Scientist: The target is the Tim44-like domain-containing protein from Desulfitobacteriaceae, with this sequence: MRPLSKLDILRKILGAVEESMPVSDERTNHKDNQVKSRPKKLTDNPEEEAIRALAQEFAKALNNRDYEHLDGRAEYHLYTMNHLIELVKNNDEQKTIKLFNENKIKSKFEDCEFISITFSTDPEQAVVVYNVRTCLDSAAEKFFNELNKNNKTNTIKSGTPFSTVYTLVVKKEKGAWKVNNFEATGNLKA

The starting minibinder is: MKEVSKTYRFPASYSLRAIFRILRRVRRVLRRLGEADNGEPRYRPRREGDYIVVRVTYWRRER

The two are predicted to dock like this:
């Protein structure tokens, strides 16, 4: 695994527009502005419920961060042992603290909405795709400039929530679901 | 090999371009896990109320 760059950290933790992607269209397909949550489908699958709880807890841990009161390991208990070993080898805690302090980042989790949960052939592994909305309450101007350098029409702004789609690989480890890997797809309008 | 189908429900506010960018990333993840082969998936998008629902059909290797 190659060391994480500053941009890779932004993509994994806070979400950003991909540098190589064309700018998304700004059109919307909302016929009516029906913002009501759909009635939650009650599921008989306790594993799916546990995975949803893990994914929500993970998004909260990554996105409720304040450089003045930072726990650089806030989400570590949610990772598999294999992922945690790689984070420790790469000094991830120190890099996270440095990034937040240098850019004076304060972020907040707003909500999430699930797109898909798919169990693998191994029923103790699944892929989770969900939208995570985050707000950067504050950050240094240079940080916003870096986030927005390749997106001129849908910029991330202080105090305005933005969307990132996370793709998690989750595995059951000693009876508990854990995050083994995750990736983020850049800022999406909605 | 087995043929599998999975359904993804995106808010209707997502552009199709964004949706397919997300689905391509999901495909890479599935391939890395050995849960999808190298062939191109079939995509069948449709609008369902406040959602764009995409059925993705692909081949999975047997263990």
């Amino acid at each position: 695994m190659r060391p994480l760059s500053k941009l890779d950290i932004l993509r994994k933790i806070l979400g950003a527009v991909e540098e190589s992607m064309p700018v998304s269209d700004e059109r919307t397909n909302h016929k009516d502005n029906q913002v009501k949550s759909r009635p939650k489908k009650l599921t008989d699958n306790p594993e799916e419920e546990a995975i949803r709880a893990l994914a929500q807890e993970f998004a909260k841990a990554l996105n409720n961060r304040d450089y003045e009161h930072l726990d650089g390991r806030a989400e570590y208990h949610l990772y598999t042992m294999n992922h945690l070993i790689e984070l420790v080898k790469n000094n991830d805690e120190q890099k996270t603290i440095k990034l937040f302090n240098e850019n004076k980042i304060k972020s907040k989790f707003e909500d999430c909405e699930f797109i898909s949960i798919t169990f693998s052939t191994d029923p103790e592994q699944a892929v989770v795709v969900y939208n995570v909305r985050t707000c950067l309450d504050s950050a240094a101007e240079k940080f916003f400039n870096e986030l927005n350098k390749n997106n001129k029409t849908n910029t991330i702004k202080s105090g305005t929530p933005f969307s990132t789609v996370y793709t998690l690989v989750v595995k059951k480890e000693k009876g508990a679901w854990k995050v083994n890997n995750f990736e983020a797809t850049g800022n999406l309008k909605a | 090999m087995k043929e599998v189908s999975k359904t993804y429900r995106f808010p209707a506010s997502y552009s199709l371009r964004a949706i397919f960018r997300i689905l391509r990333r999901v495909r890479r993840v599935l391939r890395r896990l050995g849960e999808a082969d190298n062939g191109e998936p079939r995509y069948r998008p449709r609008r369902e109320g406040d959602y764009i629902v995409v059925r993705v059909t692909y081949w999975r290797r047997e263990r």

Colleague: Every structure and binding effect here is computed rather than measured.

Scientist: Take the binder's arginine 21 to leucine and arginine 25 to tyrosine. Is that variant predicted to be stronger or weaker than its parent, the best design so far?

Colleague: Weaker. Both sit in the binder's helix. Leu21 loses arginine's packing against target Met21 and Thr185. Tyr25 rests on target Thr185 but gives up salt bridges to Glu18 and Glu183, so this acidic patch may prefer a positive partner.

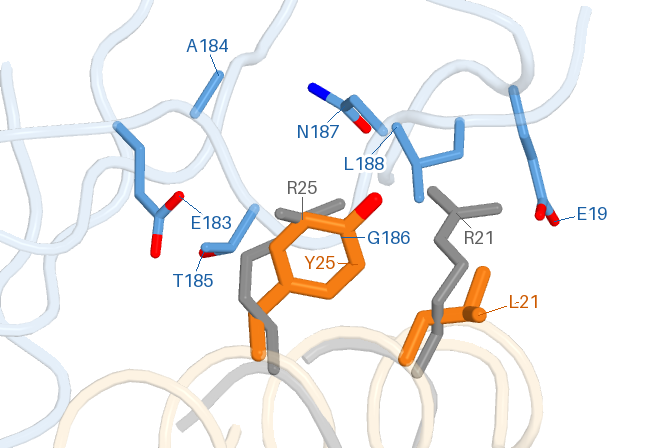
Arginine 25 to tyrosine and arginine 21 to leucine near target Glu183 and Thr185, with old side chains grey, new ones orange and target residues blue. In every panel, a dashed line is a polar contact in that particular model; some don't hold up in repeat predictions, and the text doesn't count them.

Scientist: What is the predicted effect of alanine 12 to leucine with isoleucine 22 to tyrosine?

Colleague: Decline, and a steep one. Loop position 12 makes no lasting contact either way. Ile22, in the helix, nestles against target Val165, Thr185 and Leu188, whereas tyrosine meets Ile115 and Leu188. The ring may be too bulky: the binder shifts, losing the backbone hydrogen bond between its Arg9 and target Ile115.

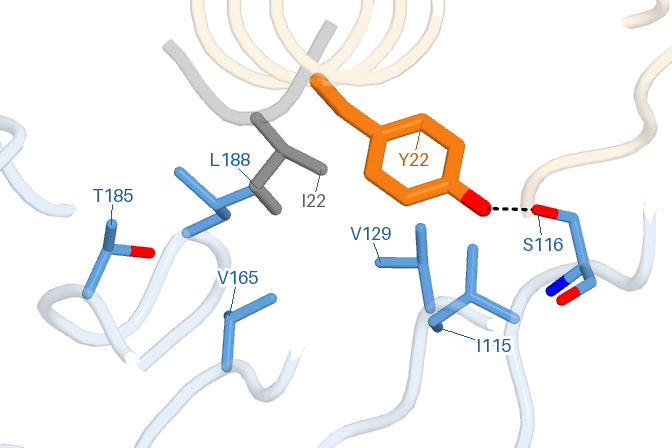
Isoleucine 22 to tyrosine among target Ile115, Val165, Thr185 and Leu188.

Scientist: Do proline 11 to asparagine, alanine 18 to arginine and arginine 25 to asparagine together favour or disfavour binding?

Colleague: Neither, as modelled, so the parent stays. Asn25 loses the salt bridges but packs against target Thr185, while Asn11, like proline, just grazes target Glu113. Arg18 brushes several target residues, including Glu19, and might compensate. Evidently those bridges aren't indispensable.

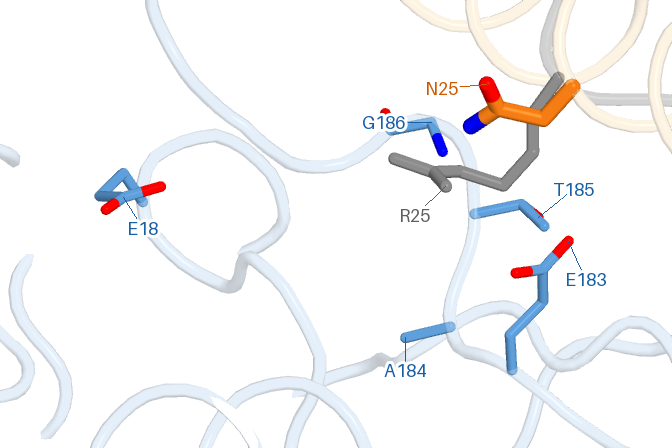
Arginine 25 to asparagine near target Glu18, Glu183 and Thr185.

Scientist: Is complex formation favoured by arginine 9 to tyrosine with glutamate 35 to aspartate?

Colleague: It is predicted to be unaffected. Tyr9, in the first strand, keeps the bond to target Ile115, which needs only backbone atoms. In the loop after the helix, Asp35's shorter carboxylate still hydrogen-bonds to target Thr121 and adds a bond to Ser120.

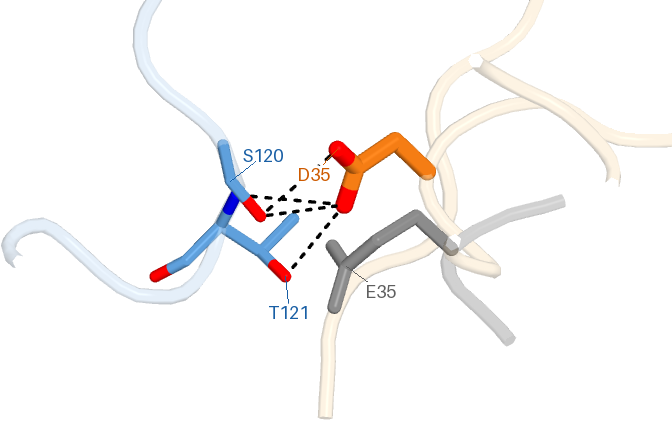
Glutamate 35 to aspartate beside target Ser120 and Thr121.

Scientist: Does alanine 18 to glycine with arginine 47 to asparagine raise, lower or preserve binding?

Colleague: It lowers predicted binding, though the contacts don't explain why. Position 18 skims target Leu188 either way, and position 47, in the second strand, has no steady partner. Glycine's flexibility could be loosening the helix.

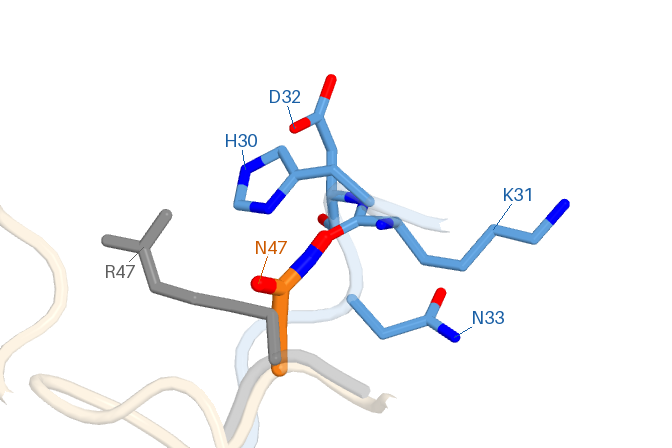
Arginine 47 to asparagine near target Lys31 and Asn33, with the old binder overlaid on the new pose.

Scientist: Is the variant with alanine 12 to glutamine and glutamate 35 to asparagine stronger or weaker?

Colleague: Much weaker, by prediction. Asn35 still lies against target Ser120 but loses glutamate's hydrogen bonds to the side chain and backbone of Thr121. The binder's strand also loses its bond to target Ile115. Gln12 finds no stable contact, but could contribute by altering its loop.

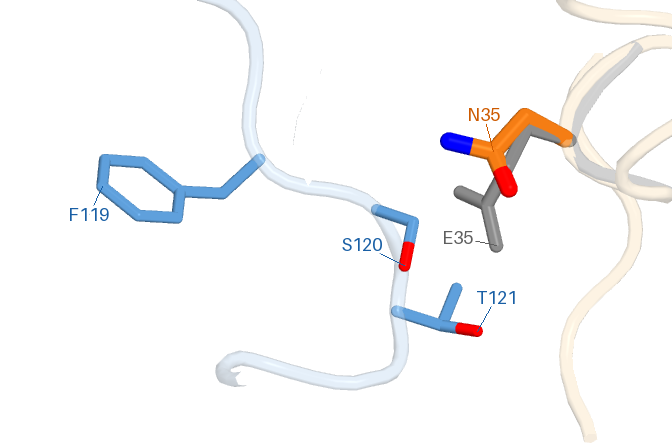
Glutamate 35 to asparagine near target Ser120 and Thr121, with the old binder overlaid on the new pose.

Scientist: How would you sum up arginine 9 to methionine, serine 15 to glutamate and glutamate 35 to leucine?

Colleague: A large predicted decline. Met9 adds packing on target Pro39 and Lys41, and Glu15, in a loop, reaches target Pro22. But leucine's side chain cannot hydrogen-bond, and position 35 again lets go of target Thr121, plausibly outweighing those gains.

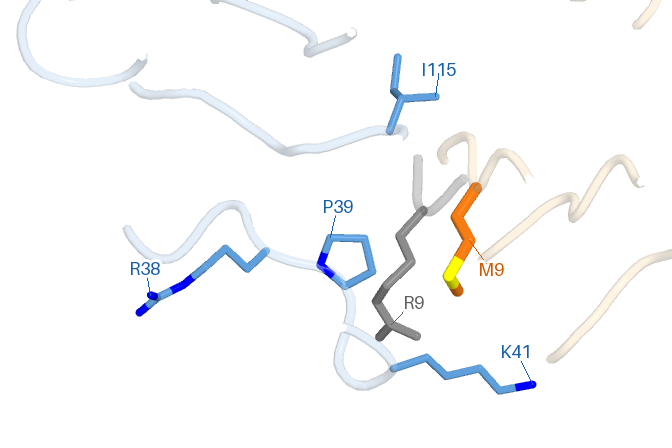
Arginine 9 to methionine near target Pro39, Lys41 and Ile115.

Scientist: What about tyrosine 8 to serine, arginine 21 to isoleucine and aspartate 50 to leucine?

Colleague: They strongly disfavour binding in the model. Tyr8, in the first strand, covers target Ile115 and Ser116; little serine hardly reaches Ser116. Ile21 trades target Met21 and Thr185 for Leu188, and loop position 50 loses a faint touch on target Asp32. Either of the first two changes could be costly.

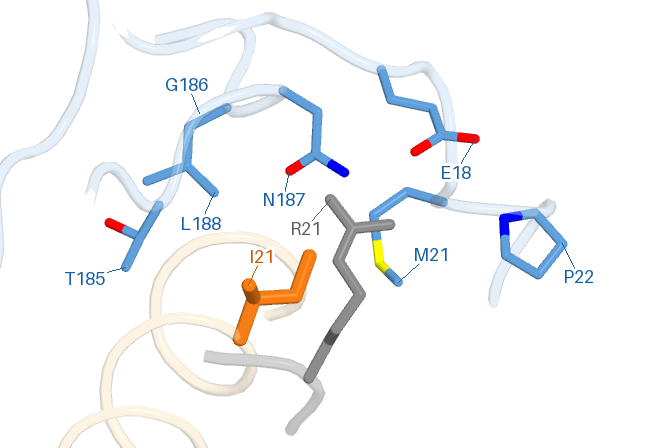
Arginine 21 to isoleucine near target Met21, Thr185 and Leu188.

Scientist: Is the complex favoured or disfavoured by alanine 12 to glycine with aspartate 50 to phenylalanine?

Colleague: Neither, the prediction says. Gly12 only grazes target His30, and Phe50 brushes target Asn33 instead of Asp32. Both loop positions are peripheral, so the new ring probably has little to bury itself against.

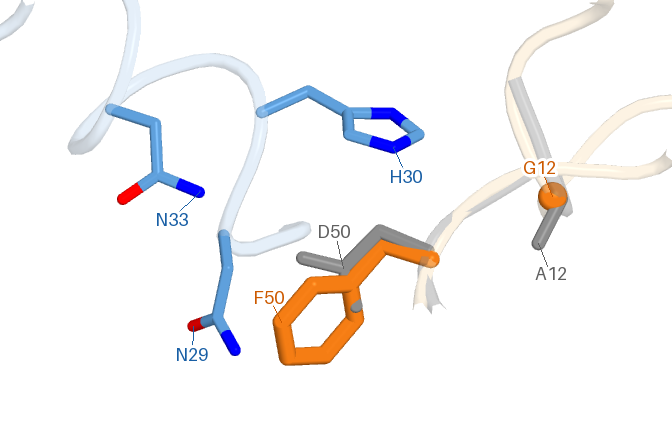
Aspartate 50 to phenylalanine and alanine 12 to glycine near target His30 and Asn33, with the old binder overlaid on the new pose.

Scientist: Does arginine 9 to phenylalanine with glutamate 40 to arginine raise or lower binding?

Colleague: It raises predicted binding, and this variant becomes the parent. Phe9 keeps the backbone bond to target Ile115 and adds packing against Pro39, a natural partner for an aromatic ring. Loop position 40 has no steady contact before or after, though its charge reversal could matter too.

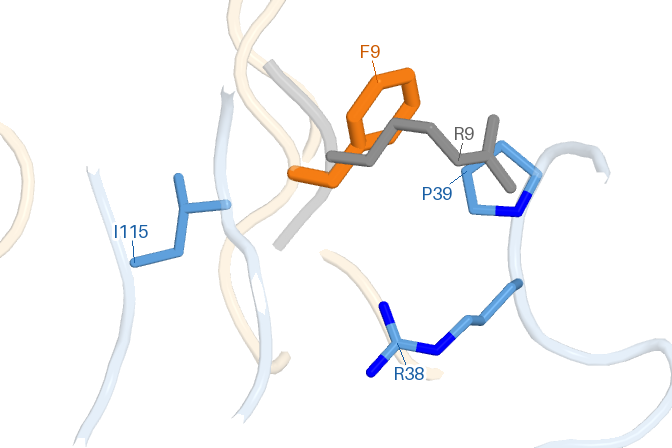
Arginine 9 to phenylalanine beside target Arg38, Pro39 and Ile115.

Scientist: With phenylalanine 9 to leucine and arginine 25 to glutamate, is binding stronger or weaker?

Colleague: Far weaker, as computed. Glu25 forfeits the salt bridge to target Glu18 and puts negative charge beside Glu183, where repulsion is likely. Leu9 still meets target Pro39 but loses the backbone bond to Ile115, so both substitutions may hurt.

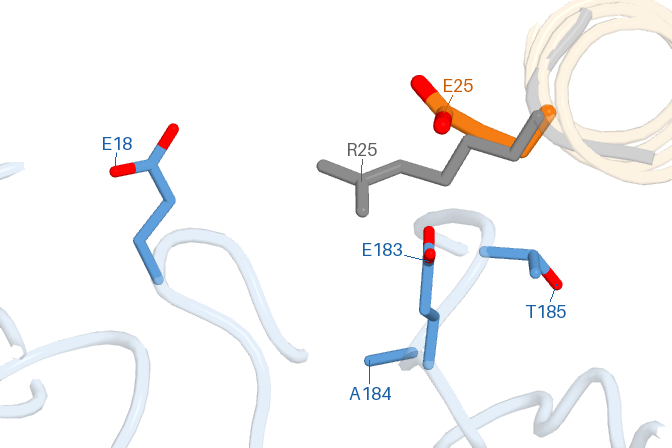
Arginine 25 to glutamate near target Glu18 and Glu183.

Scientist: What's the short verdict on lysine 6 to valine, tyrosine 14 to phenylalanine and valine 29 to threonine?

Colleague: Predicted improvement, making this the new parent. Without the hydroxyl, loop residue 14 swaps its hydrogen bond to target Asn131 for broader packing across Asn131, Ser163, Val165 and Leu188. Val6 in the strand and Thr29 in the helix retain only light contacts. That points to Phe14 suiting this partly hydrophobic surface, although it isn't tested alone.

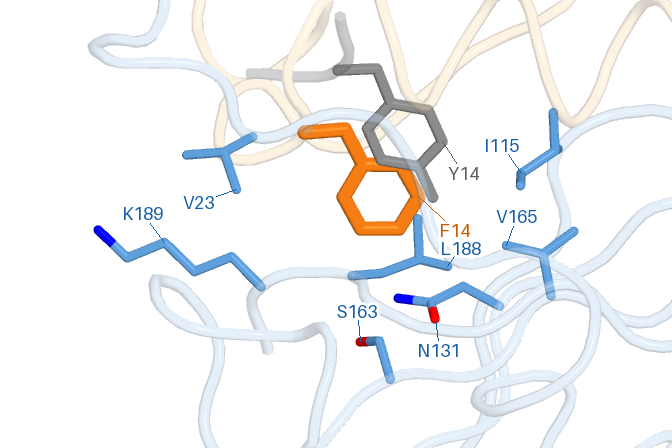
Tyrosine 14 to phenylalanine among target Asn131, Ser163, Val165 and Leu188.

Scientist: Does isoleucine 22 to leucine with arginine 47 to lysine favour binding?

Colleague: It has no clear predicted effect. Leu22 packs against the same target Val165, Thr185 and Leu188, so a similarly sized aliphatic side chain seems to serve. Lys47 loses only glancing contacts with target Lys31 and Asn33.

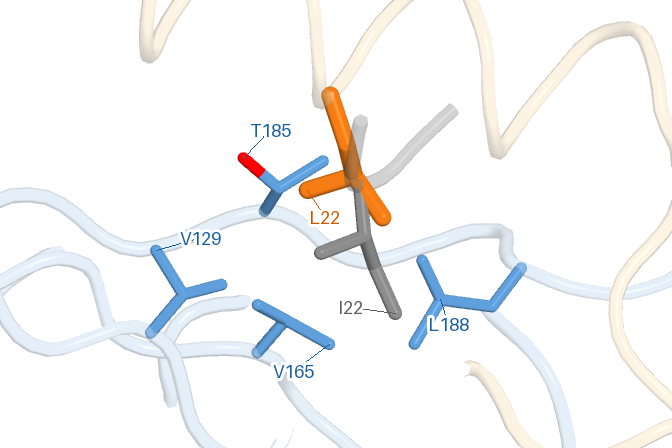
Isoleucine 22 to leucine against target Val165, Thr185 and Leu188.

Scientist: How does complex formation respond to glutamate 48 to aspartate, arginine 60 to leucine and arginine 61 to alanine?

Colleague: It is essentially unchanged in the model. Glu48, in the second strand, only skims target Asn33, and the arginines near the binder's end only skim the target around Thr121. Leu60 keeps a slight touch and the others withdraw, apparently at little cost.

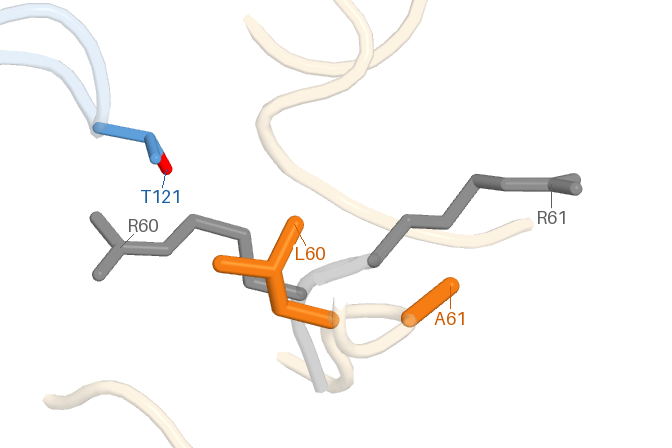
Arginine 60 to leucine and arginine 61 to alanine near target Thr121, with the old binder overlaid on the new pose.

Scientist: Is binding raised, lowered or preserved by tyrosine 8 to arginine with arginine 63 to glutamate?

Colleague: Lowered, according to the prediction. Arg8 gains hydrogen bonds to target Ser116 and Thr118 but leaves Ile115, and terminal position 63 remains marginal. As with serine, uncovering that hydrophobic side chain may be the cost.

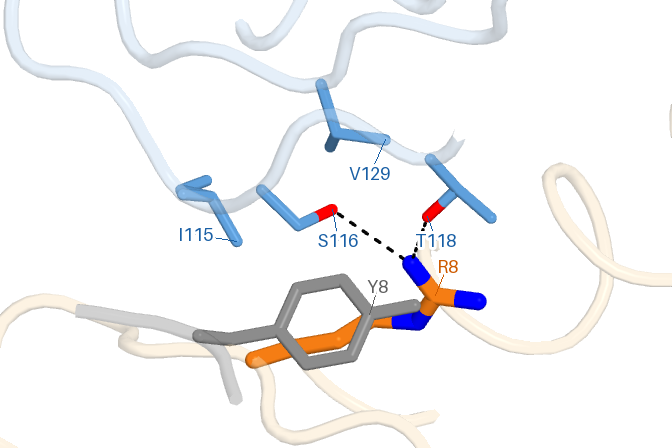
Tyrosine 8 to arginine near target Ile115, Ser116 and Thr118.

Scientist: Is the variant with alanine 12 to serine and phenylalanine 14 to tyrosine stronger or weaker?

Colleague: Weaker, as modelled. Tyr14 regains the hydrogen bond to target Asn131 but loses packing on Asn131 and Ser163, and binder Arg21 loses its bond to target Gly186's backbone. That fits a preference for phenylalanine, though Ser12, despite having no steady contact, may share responsibility.

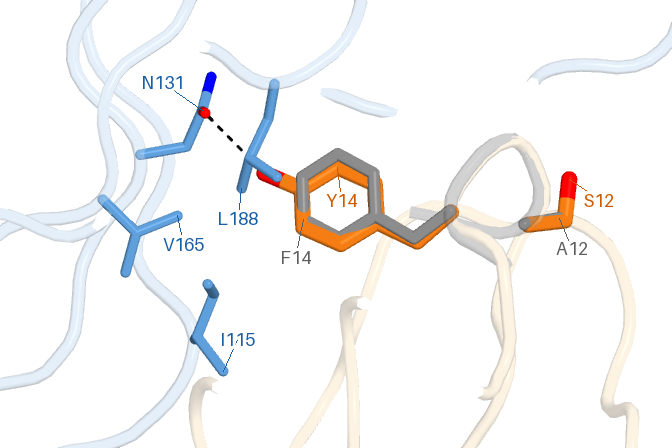
Phenylalanine 14 to tyrosine and alanine 12 to serine near target Asn131, Val165 and Leu188, with the old binder overlaid on the new pose.

Scientist: Briefly, what follows from arginine 25 to lysine, arginine 32 to histidine and glutamate 35 to serine?

Colleague: No real change in predicted binding. Both helix positions lose their salt bridges, but Lys25 hydrogen-bonds to target Thr185 and the backbone of Ala184. Ser35 keeps the bond to target Thr121's backbone, suggesting that this bond matters more than a negative charge.

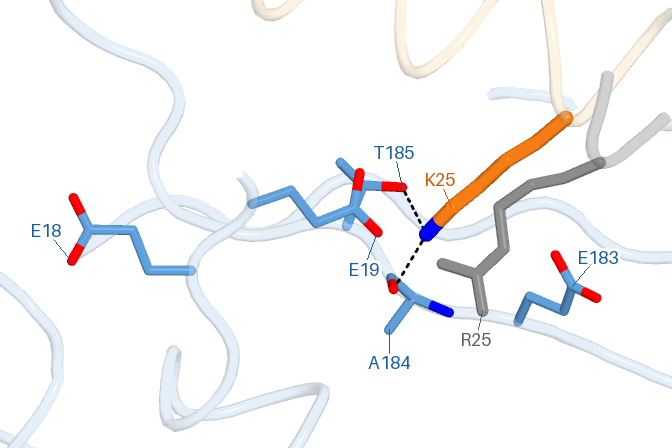
Arginine 25 to lysine near target Glu18, Glu183, Ala184 and Thr185.

Scientist: Do phenylalanine 10 to tyrosine, arginine 21 to glutamine and tyrosine 51 to isoleucine favour or disfavour binding?

Colleague: They heavily disfavour predicted binding. In the parent, Phe10 lies on target Ile115, Arg21 engages target Thr185 and Gly186, and Tyr51, in the third strand, leans on target Arg38 and hydrogen-bonds to Glu113. The variant has no reliable modelled placement, so its contacts can't identify the cause.

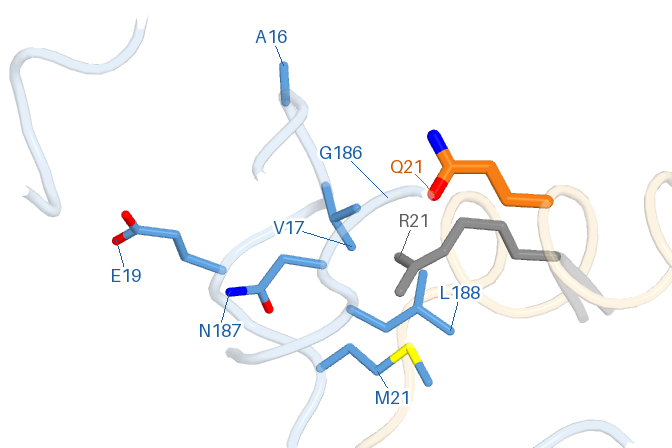
Arginine 21 to glutamine near target Met21 and Gly186.

Scientist: Which design is best overall?

Colleague: The one carrying Val6, Phe9, Phe14, Thr29 and Arg40, with a confidently modelled interface and better predicted binding than the start: MKEVSVTYFFPASFSLRAIFRILRRVRRTLRRLGEADNGRPRYRPRREGDYIVVRVTYWRRER

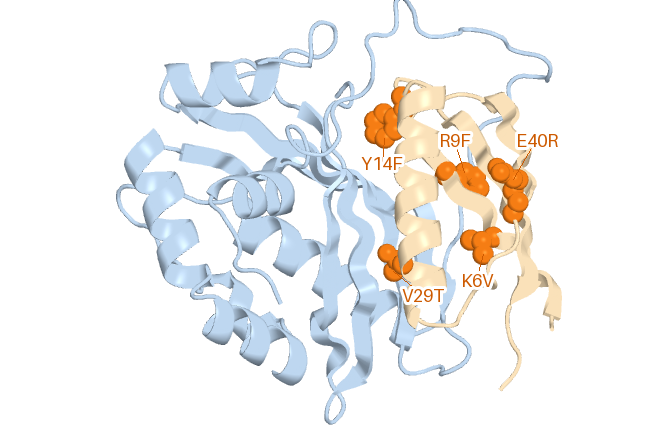
The final complex, with the target pale blue, the binder pale orange and side chains that differ from the start as orange spheres.

Scientist: So what does this target want from a binder?

Colleague: The predictions favour a first strand bonded to target Ile115's backbone, with binder Tyr8 and Phe10 covering that side chain. Phe9 packs near target Arg38 and Pro39, although tyrosine at 9 brings no evident gain. The patch around target Val165 and Leu188 suits phenylalanine at binder position 14 and isoleucine or leucine at 22.

Along the helix, they favour keeping Arg21 against target Thr185 and Gly186. Binder Arg25, Arg28 and Arg32 complement target Glu183, though some salt bridges are dispensable. Position 35 should hydrogen-bond to target Thr121's backbone, as glutamate, aspartate and serine do. Binder Leu33 against target Gln125 and Val169, and Tyr51 bonded to target Glu113, round out the interface.

They argue against negative charge at binder position 25, a bulky ring at 22, glycine at 18, losing the ring at 8, asparagine or leucine at 35, and anything larger than alanine at 12. Since every variant combines substitutions, each of these preferences remains an inference.